# Substitutions in an antibody Fv against an MmcQ/YjbR family protein

The target is an MmcQ/YjbR family DNA-binding protein from Amycolatopsis.

Target sequence: MLEPAEVRRIAMALPEVTEAGEGTTPCFQVRRRTFAALVADGTRAHLHLKEADVRAAVEEDPAVFSGQIRQRRLLLEVDLATVDPELFRGLTERAWAWRAPRRLADAGGR

Starting design: VH: QVQLVQSGAEVRKPGASVKVSCKASGDIFKVRTVSWVRQAPGQGLEWMGSIIPYFGITAYAQKFQGRVTITADESTSTAYMELSSLRSEDTAIYYCARSKKYPGEFDSWGKGTLVTVSS VL: DIQMTQSPSTLSASIGDRVTITCRASEGISNNLAWYQQKPGKAPKLLIYKASTLQSGAPSRFSGSGSGTDFTLTISSLQPDDFATYYCQQDYKSPLTFGGGTKLEIK

All structures and outcomes here come from computational prediction, and none has been measured in an experiment.

1. The first mutant is H:Y102->P/L:S94->F (H: and L: mark the binder's heavy and light chains, each numbered sequentially; target residues have no prefix). H:Y102, in CDR-H3, lies against E60, D84 and L87 and makes a backbone hydrogen bond to E60, while L:S94, in CDR-L3, hydrogen-bonds to D84. With these substitutions, the binder is predicted to hold the target less tightly. No reliable pose emerges, perhaps because proline removes a broad ring and constrains the loop.

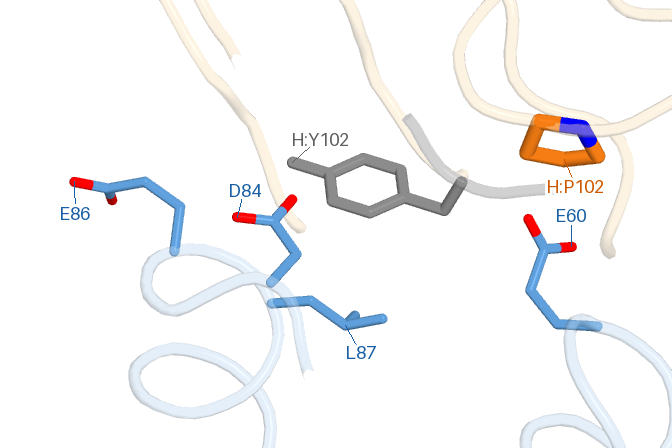
H:Y102->P near E60, D84, E86 and L87, with the old side chain gray, the new one orange and target residues blue. Each close-up shows one of several predicted models, with close polar atoms joined by dashes; the text follows the consensus of the predictions, so the two can differ.

2. H:Y54->M/H:Y102->Q replaces the same CDR-H3 tyrosine and another in CDR-H2, where H:Y54 hydrogen-bonds to D53 and rests on D53 and A56. The modelled complex is weaker than that of the best design so far. Its contacts are uncertain, but flexible side chains may be poor replacements for flat, rigid rings.

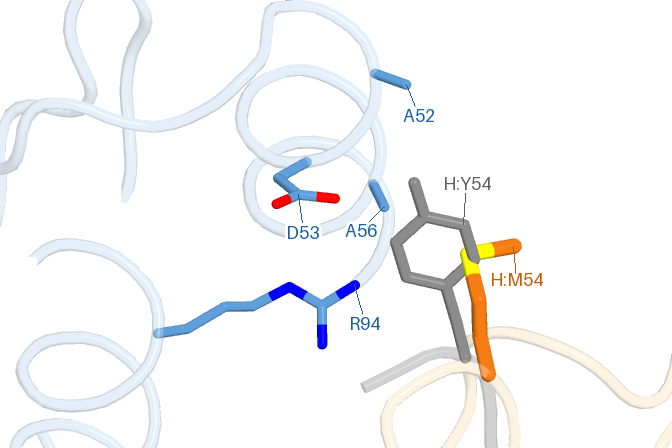
H:Y54->M, overlaid on the earlier pose, beside A52, D53, A56 and R94.

3. Next comes H:I52->Q/L:Y92->F/L:S94->L. H:I52, in CDR-H2, touches E60 and L87; in CDR-L3, L:Y92 grazes M1 and L:S94 bonds to D84. Placed in the best design so far, these substitutions leave predicted binding about where it was, and they are not kept. H:Q52 gains a hydrogen bond to E60, L:F92 has no lasting contact, and L:L94 only brushes D84. Gains and losses may cancel, or these light-chain contacts may matter little.

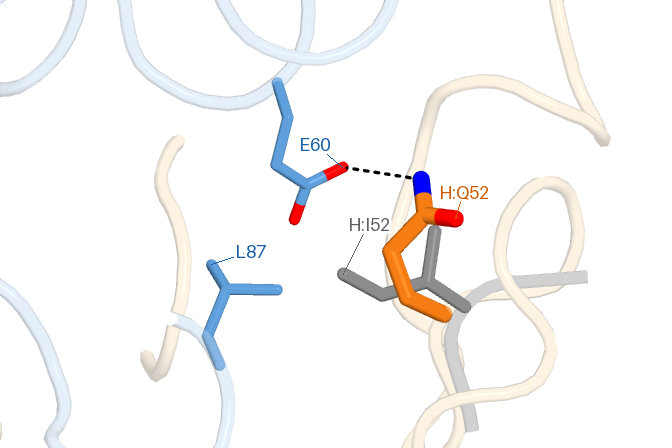
H:I52->Q beside target residues E60 and L87.

4. H:F55->D/H:Y102->L/H:P103->A alters two loops. H:F55, in CDR-H2, nestles among the helical residues D53, A56, A57, L91 and R94, with a backbone hydrogen bond to R94. H:Y102 meets E60, D84 and L87, while H:P103 has no consistent partner. The prediction here is that the mutant binds worse. It cannot be placed with confidence; plausibly, aspartate is costly to bury in a largely nonpolar site beside acidic D53.

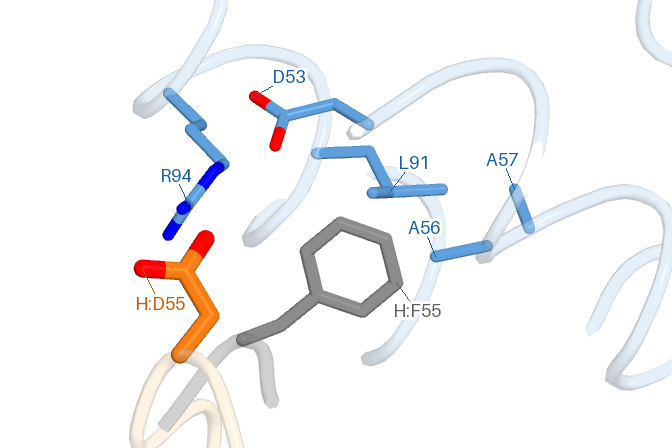
H:F55->D, overlaid on the earlier pose, among D53, A56, A57, L91 and R94.

5. H:F55->Y/H:Y102->L adds a hydroxyl to the ring beside A57 and L91 and removes the ring lying on D84 and L87. This mutant probably binds worse, according to the prediction. Its pose is unresolved. The hydroxyl may lack room or a partner, although H:L102, shared with the previous mutant, could account for the loss itself.

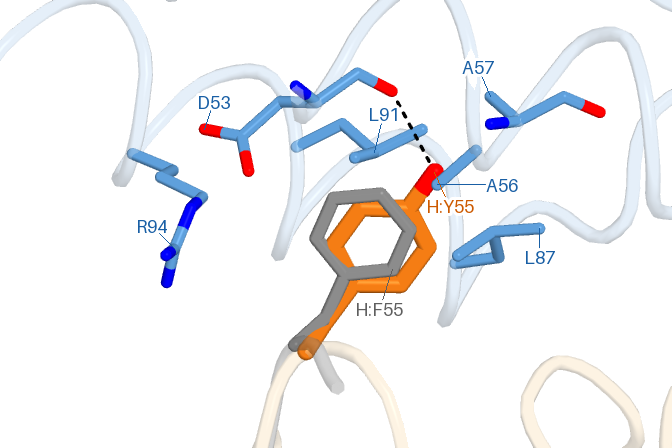
H:F55->Y among D53, A56, A57, L87, L91 and R94.

6. H:F55->M/H:K100->T changes the same phenylalanine and a CDR-H3 lysine that makes no regular target contact. With this pair, the binder is expected to attach less tightly. No dependable contacts can be read. Methionine is still hydrophobic, so ring shape may matter, though losing a positive charge near this acidic surface could also contribute.

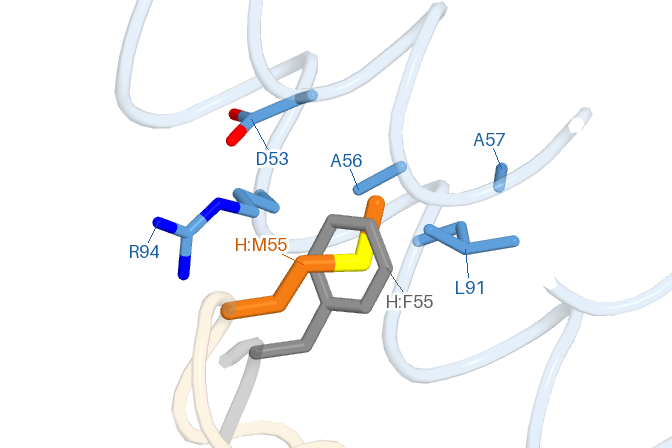
H:F55->M surrounded by D53, A56, A57, L91 and R94.

7. H:V31->L/H:F55->I/L:Y92->F combines that phenylalanine's replacement with two peripheral changes: H:V31, in CDR-H1, skims A56, E59 and E60, and L:Y92 just reaches M1. The computed complex is looser than that of the best design so far. Its geometry is unclear, but branched isoleucine may fit badly where a flat ring lay.

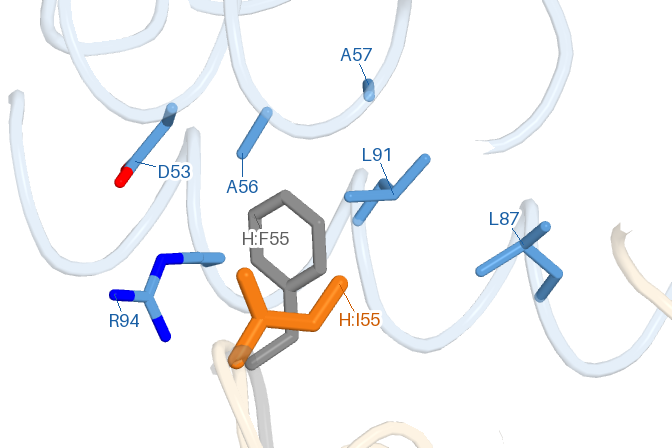
H:F55->I, overlaid on the earlier pose, near D53, A56, A57, L91 and R94.

8. In H:I52->V/H:K101->R/L:K93->R, the isoleucine touching E60 and L87 is shortened and two lysines become arginines. H:K101, in CDR-H3, lightly touches E60 and D61, and L:K93, in CDR-L3, grazes D84. Together the substitutions shift predicted binding strongly in the binder's favor, and all three are carried forward. H:V52 keeps the E60 contact, H:R101 settles against D61, and L:R93 brushes D84 and P85. Arginine's longer reach and broad charged tip likely suit these carboxylates, but no single substitution can take the credit.

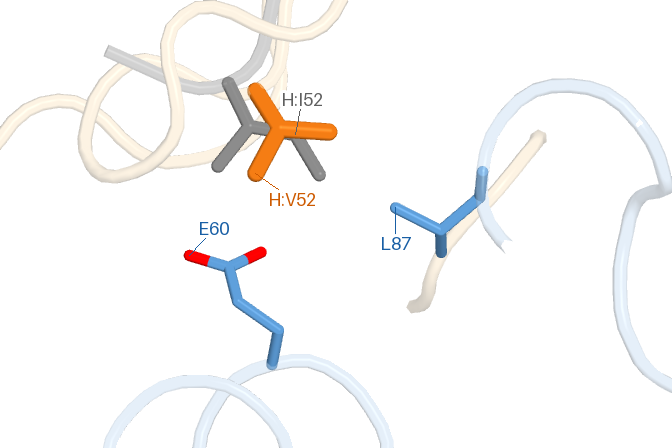
H:I52->V next to target residues E60 and L87.

9. H:T33->V/H:Y54->W/H:Y102->P is built on this new design. H:T33, in CDR-H1, hydrogen-bonds to E60 and H:Y54 to D53, while H:Y102 now hydrogen-bonds to D84 and lies against D84 and L87. The computed verdict is much worse binding. No convincing pose is found. Valine resembles threonine in shape but lacks its hydroxyl, which may deprive E60 of a partner; bulky tryptophan and rigid proline are also suspects.

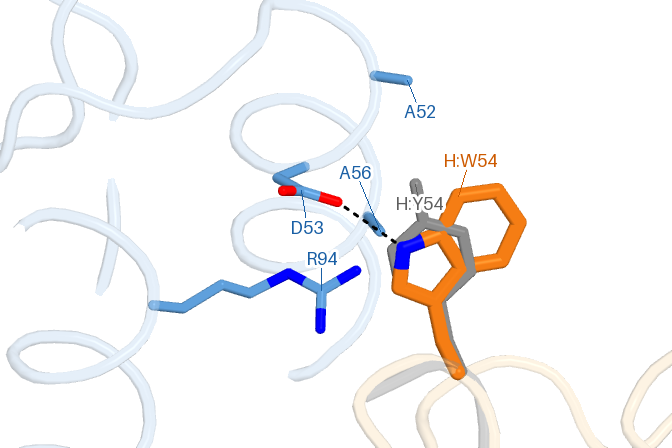
H:Y54->W alongside A52, D53, A56 and R94.

10. H:K30->H/H:Y54->I changes a CDR-H1 lysine with no stable contact and the tyrosine covering D53 and A56. The mutant is predicted to bind far worse. Its placement is unreliable, but the tyrosine's loss is the likelier cause, since isoleucine offers neither a ring nor a hydroxyl for D53.

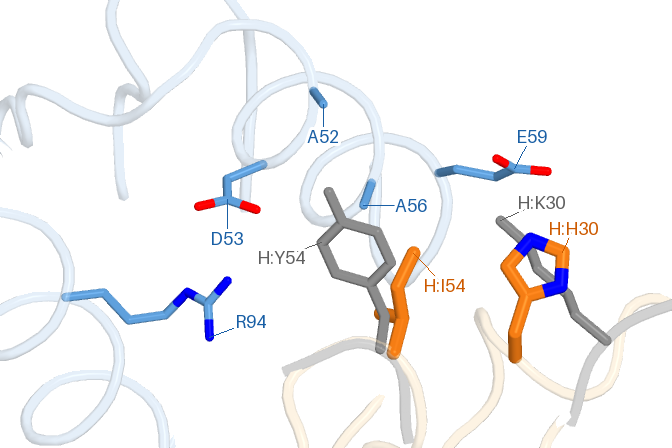
H:K30->H/H:Y54->I with A52, D53, A56, E59 and R94.

11. H:Y54->R/H:I57->D/H:Y102->R puts charges in place of the tyrosines bonded to D53 and D84, and of H:I57, which sits in CDR-H2 against L87, G90 and L91. Introduced into the best design so far, they sharply weaken modelled binding. The new contacts are unknown. Aspartate likely suits that nonpolar patch poorly, and arginines may not replace ring packing even beside acidic residues.

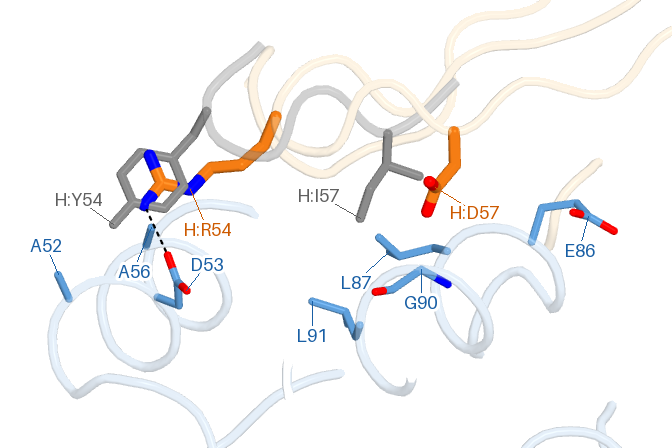
H:Y54->R/H:I57->D near D53, A56, E86, L87, G90 and L91.

12. H:F55->Y/H:R101->L modifies the ring beside A57 and L91 and removes the arginine on D61. The predicted complex is far weaker than that of the best design so far, and has no well-defined arrangement. Leucine cannot complement the charge of D61, and the added hydroxyl may again be unwelcome.

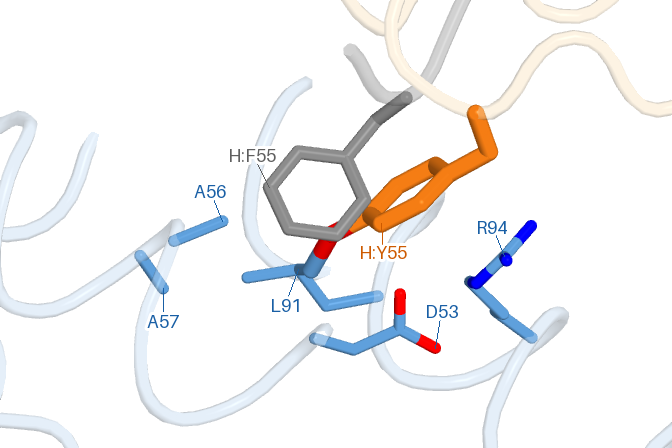
H:F55->Y amid D53, A56, A57, L91 and R94.

13. H:F55->L/H:A59->S stays within CDR-H2, replacing that same ring and the alanine touching E86. Here the calculation says the mutant binds much worse. It gives no trustworthy pose. Leucine may fill the phenylalanine's site incompletely, though serine's effect cannot be separated out.

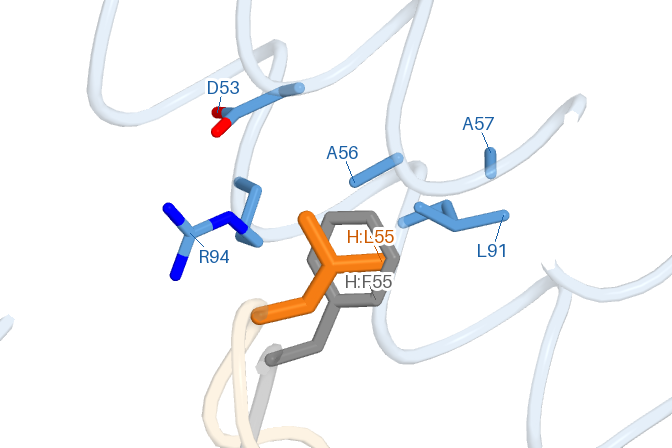
H:F55->L facing D53, A56, A57, L91 and R94.

14. H:V52->T/H:F55->L repeats the leucine, this time adding polarity where H:V52 meets E60. This mutant is also expected to bind far worse. The structure remains uncertain, but two large losses sharing H:F55->L point toward the missing ring.

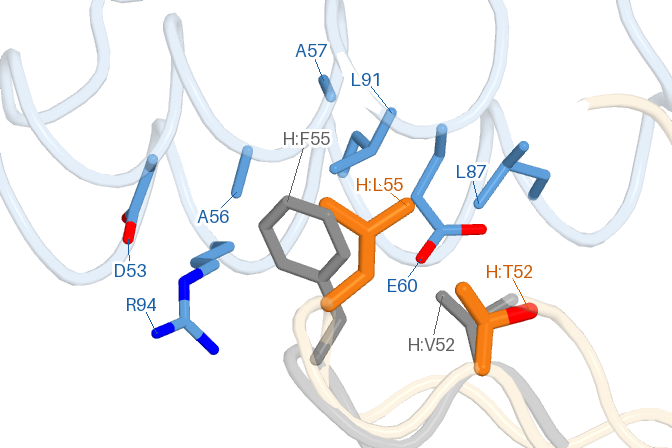
H:V52->T/H:F55->L, overlaid on the earlier pose, near A56, A57, E60, L87 and L91.

15. H:K30->R/H:R101->Y keeps the charge at a position without a regular partner and removes it opposite D61. With these substitutions, the binder is predicted to hold on much less tightly. No clear pose results. Because the H:K30 change is conservative, losing the attraction between H:R101 and D61 is the more plausible explanation.

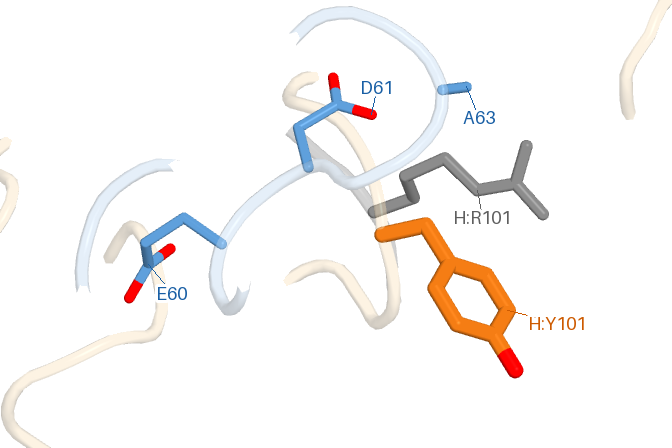
H:R101->Y, overlaid on the earlier pose, beside E60, D61 and A63.

16. H:F55->I/H:R101->E replaces the ring against A57 and L91 and reverses the charge facing D61. The modelled complex is much less stable than that of the best design so far. Its contacts cannot be assigned, but glutamate would likely repel E60 and D61, compounding any loss of ring packing.

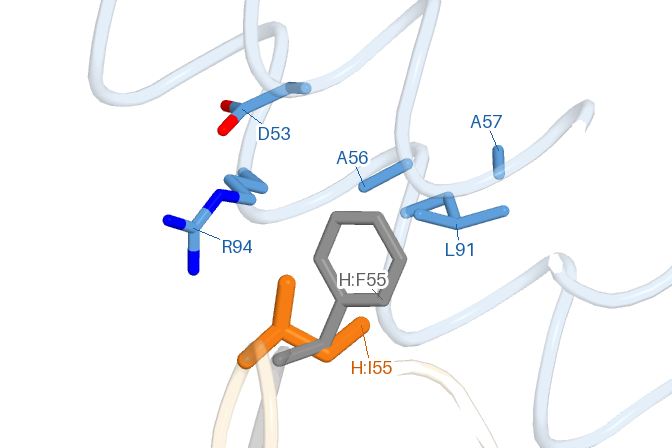
H:F55->I, overlaid on the earlier pose, among D53, A56, A57, L91 and R94.

17. H:F29->S/H:Y102->F shrinks a CDR-H1 residue with no persistent target contact and removes the hydroxyl from the tyrosine bonded to D84. Added to the best design so far, the pair greatly improves predicted binding, and both are kept. H:F102 still lies on D84 and L87 without the hydrogen bond, and H:S29 gains no steady partner. Elsewhere, L:S94 loses its hydrogen bonding to D84, while H:R32 now meets E59 and E60 and forms a salt bridge with E59. The ring therefore seems more important than its hydroxyl. Serine may let CDR-H1 shift and bring H:R32 into reach, but neither substitution is tested alone.

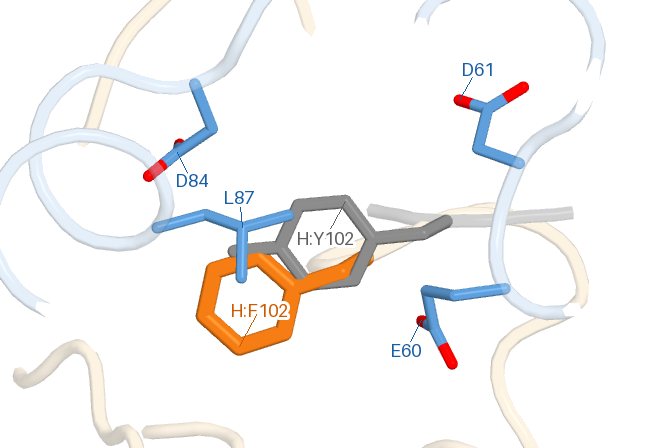
H:Y102->F alongside E60, D61, D84 and L87.

18. H:Y54->D/H:I57->P/H:F102->I replaces the tyrosine on D53 and A56, the isoleucine on L87, G90 and L91, and the new phenylalanine on D84 and L87. The upshot is far worse predicted binding, with no credible pose. Aspartate may repel D53, proline may distort CDR-H2, and isoleucine may not reproduce the ring's packing.

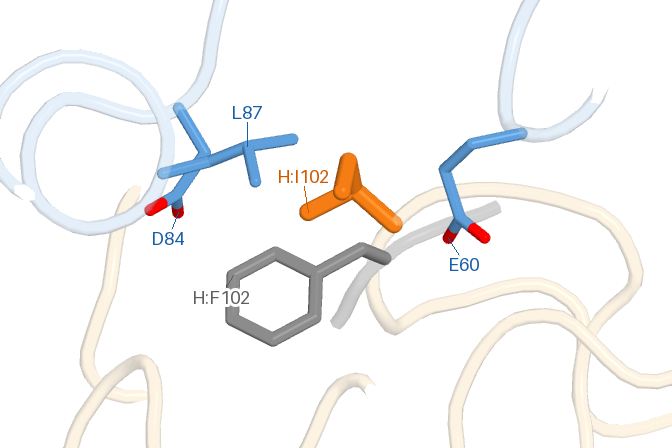
H:F102->I, overlaid on the earlier pose, beside E60, D84 and L87.

The best design overall is mutant 17, which carries H:F29->S/H:I52->V/H:K101->R/H:Y102->F/L:K93->R. It has a confidently modelled interface and is predicted to bind far better than the start.

Final design: VH: QVQLVQSGAEVRKPGASVKVSCKASGDISKVRTVSWVRQAPGQGLEWMGSIVPYFGITAYAQKFQGRVTITADESTSTAYMELSSLRSEDTAIYYCARSKRFPGEFDSWGKGTLVTVSS VL: DIQMTQSPSTLSASIGDRVTITCRASEGISNNLAWYQQKPGKAPKLLIYKASTLQSGAPSRFSGSGSGTDFTLTISSLQPDDFATYYCQQDYRSPLTFGGGTKLEIK

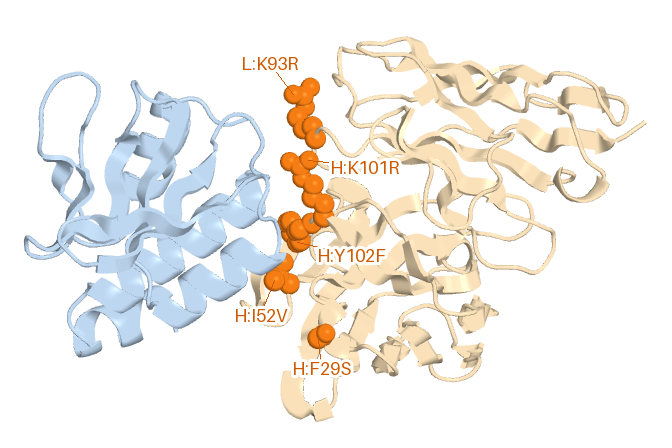
The whole final complex, with the target pale blue, the binder pale orange and side chains that differ from the start as orange spheres.

Against this target, the predictions favor a heavy chain that covers the nonpolar parts of the helices. They prefer phenylalanine at H:55 against A56, A57 and L91, hydrophobic H:I57 against L87, G90 and L91, and tyrosine at H:54, which both packs and hydrogen-bonds to D53. H:102 does best with an aromatic ring over D84 and L87, and needs no hydroxyl.

Around that core, they favor partners for the acidic residues: H:R32 in a salt bridge with E59, H:T33 hydrogen-bonded to E60, and H:R101, which in the final design forms a salt bridge with D61 and a hydrogen bond to the T82 backbone. Compact H:V52, H:A59 and H:P103 rest against E60, E86 and D84, respectively. The light chain's hydrogen bonding to D84 appears dispensable.

The predictions disfavor trading the interface rings for nonaromatic side chains, even hydrophobic ones, removing the positive charge at H:101, placing acidic residues in the contact loops, and putting proline at H:57 or H:102. Because every mutant combines substitutions, each of these preferences is an inference, best supported where it recurs, as at H:54, H:55, H:101 and H:102.